Changing a minibinder against the transcriptional activator protein CzcR

The target was CzcR from Chloroflexota: MATVLVVEDEPNVRKLVAVNLSSRGYAVLEAMNVPQALDCLRTTLPDLMILDIKLPEMTGWDLLTQLAADPNLTVEFPVLVMTASIMEAQIDHDQYPNVVDVLIKPFSATQLMSAIERALRPSAPDRSTWSEF

The starting minibinder was: SLLAELRVVPIRRESEELVDVYGTWRTRAGEQYMLQLSVPADEALDKEAAARFARRAVENYLN

All structures and binding outcomes here were predicted by computation, and none was measured.

The first mutant made the changes S38->N, A57->F and Y61->F in the starting design, which served as the reference. Binder S38 hydrogen-bonded to target N20, R24 and T110, A57 grazed target V19 and S23, and Y61 lay along a target helix, hydrogen-bonding to target K15 and E30. Predicted affinity fell sharply. No reliable complex emerged, so the lost tyrosine hydroxyl and crowding at position 57 were only possible causes.

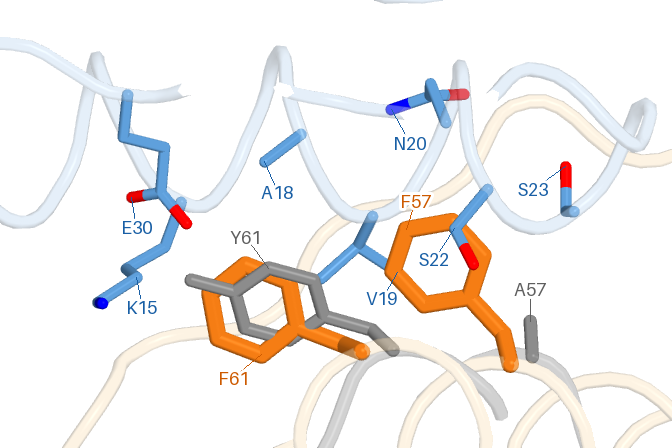
Y61->F and A57->F on the reference pose near target K15, V19 and E30, with old side chains gray, new ones orange and target residues blue. These views use one predicted model apiece and draw its polar contacts as dashes; the text follows the consensus of the predictions, so the two can differ.

The next mutant combined L37->Y, F53->W and Y61->L. Binder L37 rested on target V19 and N20, F53 brushed target S23, and Y61 covered target K15, A18 and V19. The calculation strongly disfavored it and could not place it with confidence. Larger rings at 37 and 53 may not have fitted, and leucine could not supply the hydrogen bonds of tyrosine.

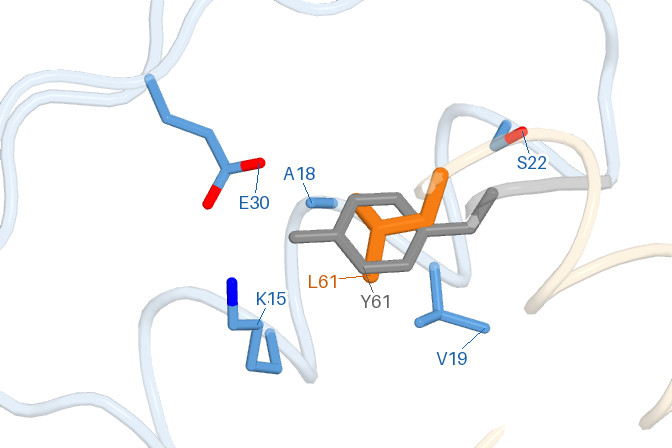
Y61->L laid onto the reference pose beside target K15, A18, V19, S22 and E30.

E17->D and Q36->M were then paired. Binder E17 sat in a loop without lasting target contact, while Q36, in the fourth strand, touched target L16 and hydrogen-bonded to the backbone of target F107. Predicted affinity was essentially unchanged, and the reference stayed. Methionine gave up that bond but packed against target S108 and A109, apparently an even trade.

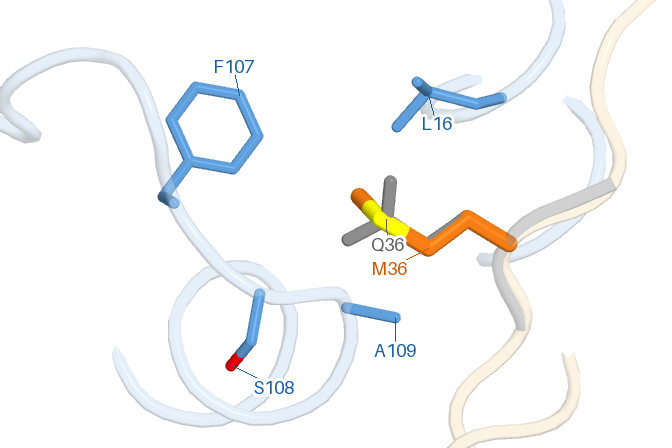
Q36->M with target L16, F107, S108 and A109.

Another mutant carried L18->E and V58->I. Binder L18, in the second strand, leaned on target T110, and V58, in the helix, only just reached target V19. This design was expected to be a much weaker binder. It had no dependable bound arrangement, so contacts could not show which change was responsible.

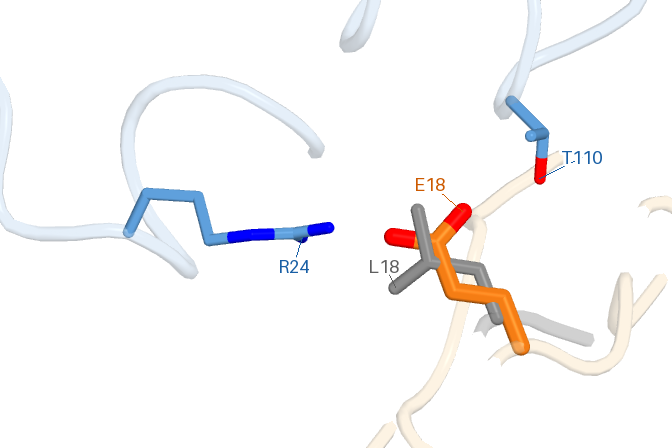
L18->E laid onto the reference pose near target R24 and T110.

Q36->M was next combined with S38->L. Binder Q36 bonded to the backbone of target F107, while S38 bonded to target R24 and T110 and lay against target A109, T110 and M113. Predicted affinity rose, and this mutant became the reference. M36 packed against target L16 and F107 through A109. L38 kept the backbone bond to target N20 and the packing partners of serine, but lost the bonds to R24 and T110. Elsewhere, binder L18 left target T110, and binder N60 lost its bond to the backbone of target S22. Since Q36->M had been neutral alongside E17->D, leucine was the likelier contributor, perhaps because it better covered the nonpolar patch at target A109 and M113.

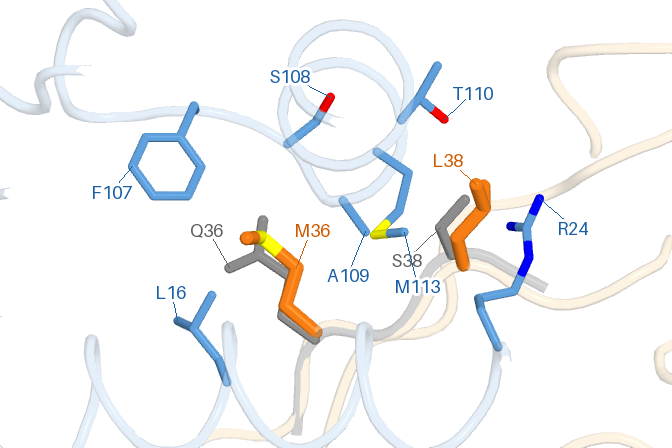
S38->L and Q36->M with target L16, R24, F107, A109, T110 and M113.

On this background came L37->F, A57->K and Y61->W. All three old binder residues met target V19, with A57 doing so only lightly, and Y61 also bonded to target K15 and E30. The mutant was far inferior by the score. No trustworthy complex was obtained, possibly because three larger side chains could not share the space around one target helix.

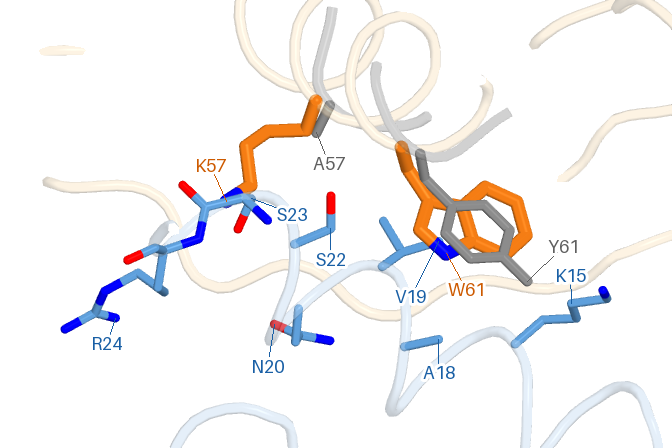
Y61->W and A57->K laid onto the reference pose near target K15, A18, V19, S22 and S23.

The following mutant contained E17->D, L18->E and M34->P. Binder E17 and L18 had no persistent target contact in the reference, while M34 touched target N12 and bonded to it through the backbone. The calculation favored the mutant, and all three changes were carried forward. E18 formed a salt bridge with target R24. P34 still touched N12 but lost the hydrogen bond, consistent with proline having no amide hydrogen, and binder Y61 no longer packed against target S22. The salt bridge was a plausible, unisolated source of the gain. The earlier setback with L18->E may therefore have reflected V58->I, or a background in which binder S38 already engaged R24.

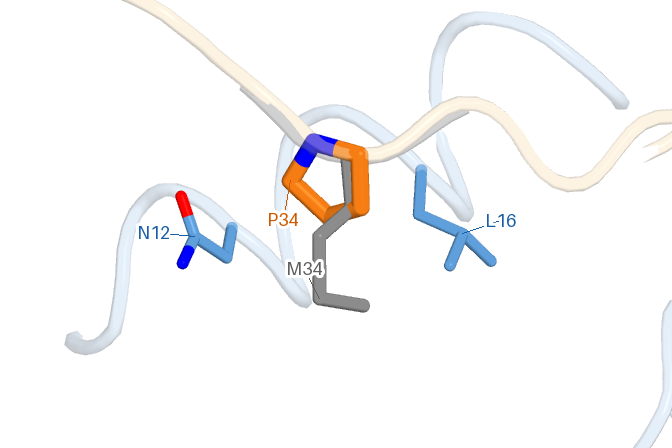
M34->P with target N12 and L16.

E5->D, A29->D and L45->E altered the binder's first strand and two loop positions, none in steady contact with the target. Predicted affinity dropped steeply. The new residues also stayed clear of the target, but binder D20 lost its bond to the backbone of target T110, while binder W25, P40 and F53 gained contacts with target V19, R24 and S23, respectively. Added negative charge may have shifted the fold or its seating, although the contacts gave no clear explanation.

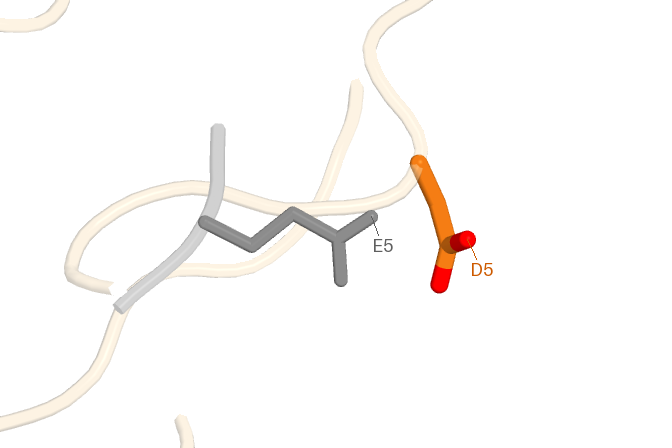
E5->D, with the old binder laid onto the new pose and no target residue near enough to draw.

Y33->D, L37->H and V58->E were tried together. Binder Y33 lay against target N12 and K15, L37 against target V19 and N20, and V58 at the fringe of V19. A much weaker binder was expected, and its placement was uncertain. Polar and charged groups probably made poor neighbors for the nonpolar target V19.

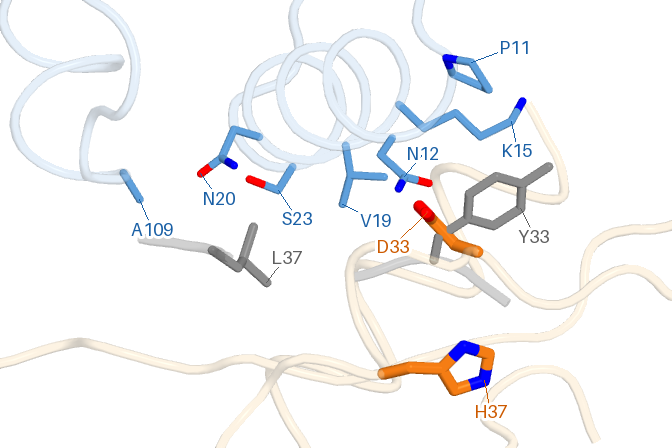
Y33->D and L37->H laid onto the reference pose near target N12, K15, V19 and N20.

The next changes, P34->L, L37->F and L38->D, all lay in the binder's fourth strand. P34 touched target N12, L37 touched target V19 and N20, and L38 covered target A109, T110 and M113. By the score, this mutant was markedly inferior. No convincing complex was found, though burying aspartate against a largely nonpolar patch would likely have been costly.

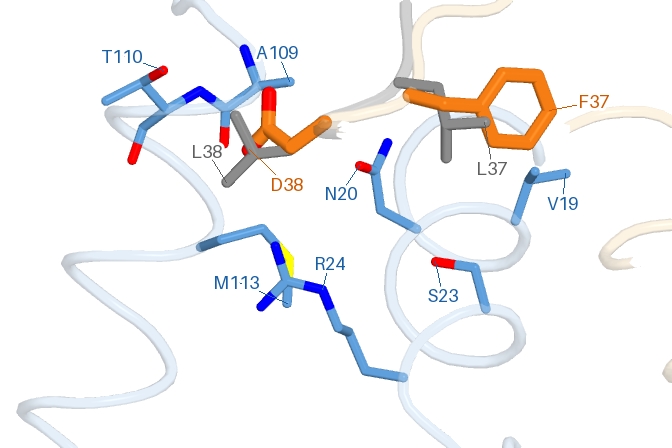
L38->D and L37->F laid onto the reference pose near target V19, N20, A109, T110 and M113.

D42->E and A54->V changed a loop residue and a helix residue of the binder, neither of which contacted the target consistently. The calculation heavily disfavored the pair. Neither new residue engaged the target, and the only difference in contacts was that binder Y61 regained target S22, which did not explain the result. Valine may have strained the helix, since it suits helices less well than alanine.

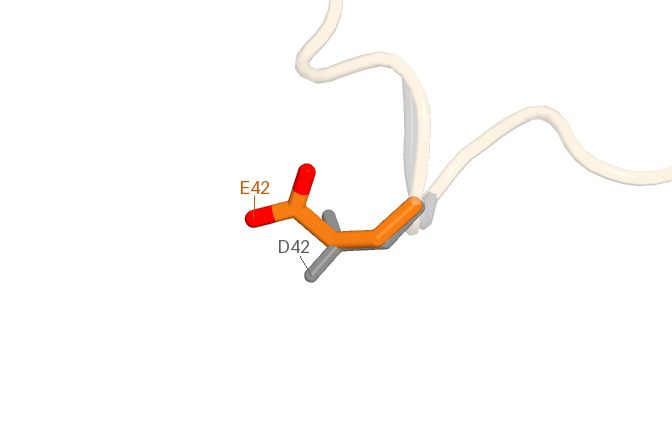
D42->E, with no target residue close enough to be shown.

Y33->I, M36->V and Y61->R followed. Binder Y33 met target N12 and K15, M36 lay between target L16 and residues F107 through A109, and Y61 bonded to target K15 and E30. There was a large fall in predicted affinity, with no reliable placement on the target. Two aromatic surfaces had been removed at once, and arginine may also have been repelled by target K15.

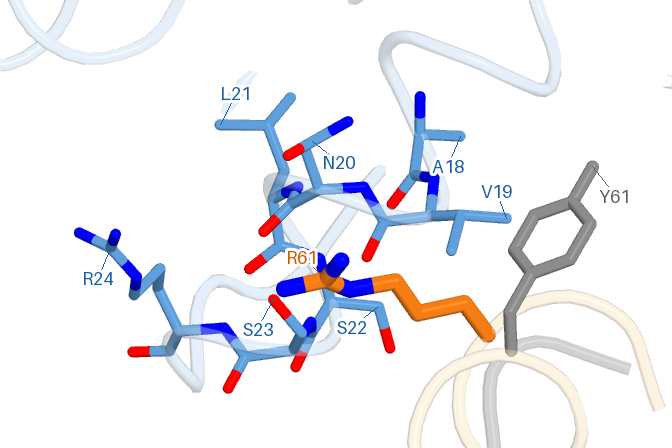
Y61->R laid onto the reference pose near target A18, V19, S22 and S23.

Two neighbors were then changed by Q32->V and Y33->E. Binder Q32 skimmed target N12, and Y33 packed against target N12 and K15. The mutant was expected to bind far more weakly. V32 made no stable contact, while E33 formed a salt bridge with K15 but lost N12, and binder Y61 lost its hydrogen bond to K15. The new charge pair may have competed with Y61 while failing to replace the packing of the ring.

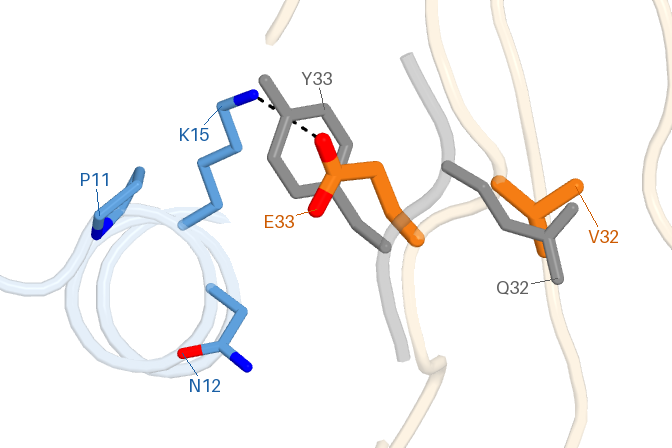
Y33->E and Q32->V with target P11, N12 and K15.

L37->S and L38->N replaced the binder leucines that rested on target V19 and N20 and on target A109, T110 and M113, respectively. The result was far inferior by the score. S37 barely reached the target and no longer covered V19. N38 hydrogen-bonded to target N20, R24 and T110, and binder D20 gained contact with target A109. The extra hydrogen bonds apparently could not repay the loss of nonpolar packing, as polar groups must shed water to form them.

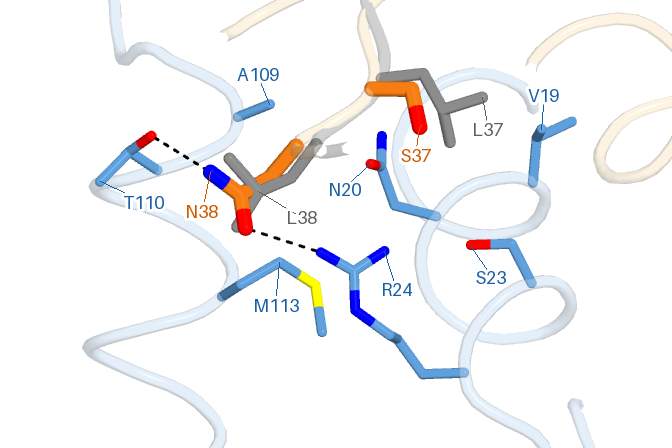
L38->N and L37->S with target V19, N20, R24, A109, T110 and M113.

In the binder's helix, N60->I was paired with Y61->F. N60 hydrogen-bonded to target S22, and Y61 to target K15 and E30. Predicted affinity fell a long way. F61 still packed against target K15, A18, V19, S22 and E30 but made no hydrogen bonds, I60 had no lasting contact, and binder W25 came away from K15. The polar groups at this end of the helix seemed to matter, though their separate contributions were not resolved.

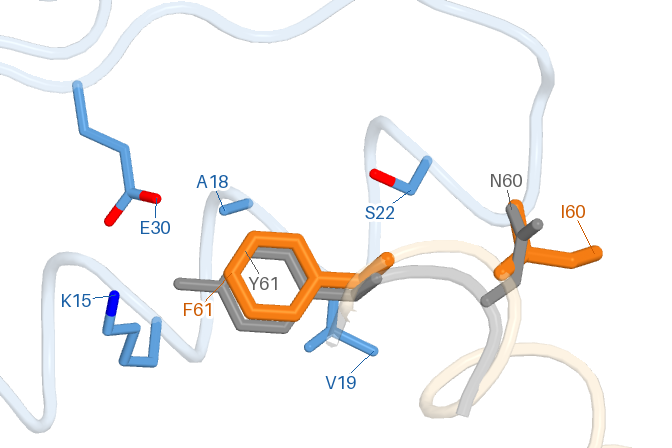
Y61->F and N60->I with target K15, A18, V19, S22 and E30.

Another mutant joined P10->E, T24->S and M36->K. Binder P10 and T24 were strand residues with no regular target partner, while M36 packed against target L16, F107, S108 and A109. The mutant was superior by the score and became the reference. E10 and S24 stayed off the interface. K36 kept the packing on L16, S108 and A109 and the backbone bond to target N20, and added a hydrogen bond to the backbone of F107. Lysine may have combined the packing of methionine with the bonding of glutamine, although the other two changes could have contributed through the fold.

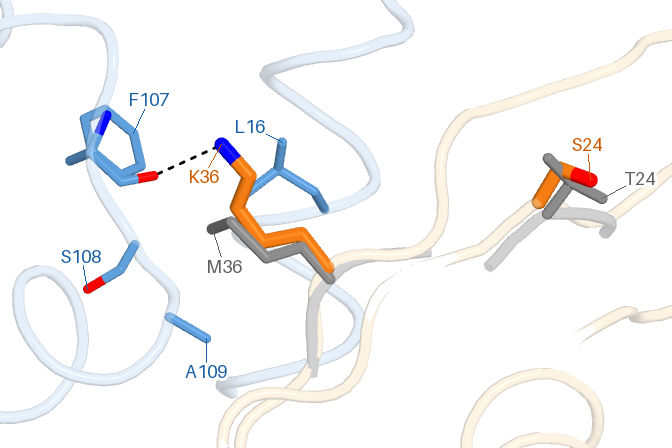
M36->K and T24->S with target L16, F107, S108 and A109.

That mutant was the best design overall, with a predicted affinity far above that of the start and a confidently modelled interface. It carried P10->E, E17->D, L18->E, T24->S, M34->P, Q36->K and S38->L.

Its sequence was: SLLAELRVVEIRRESEDEVDVYGSWRTRAGEQYPLKLLVPADEALDKEAAARFARRAVENYLN

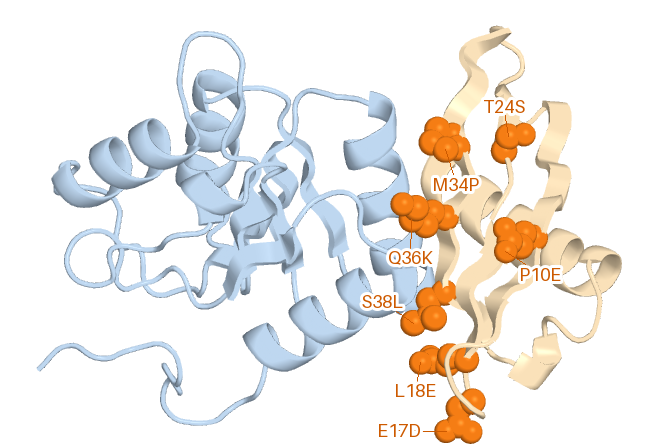
The whole final complex, with the target pale blue, the binder pale orange and side chains that differ from the start as orange spheres.

Against CzcR, the predictions favored a binder strand held to target N20 by backbone hydrogen bonds from positions 36 and 38. They favored leucine at 37 over target V19, leucine at 38 over target A109 and M113, and at 36 a long side chain able both to pack on target L16 and to donate a hydrogen bond to the backbone of target F107. Tyrosines at binder 33 and 61 flanked target K15, with Y61 also bonding to target E30. Acidic residues were accommodated where they had a partner, binder E18 with target R24 and binder D20 with target T110.

The calculation disfavored every mutant that replaced binder Y33, L37 or Y61, whether with a polar residue or another ring, as well as those with asparagine or aspartate at 38. Changes at binder helix positions 53, 54, 57 and 58 also appeared only in disfavored mutants, despite little or no target contact. Because every mutant carried several changes, these preferences applied more firmly to the combinations than to any single residue.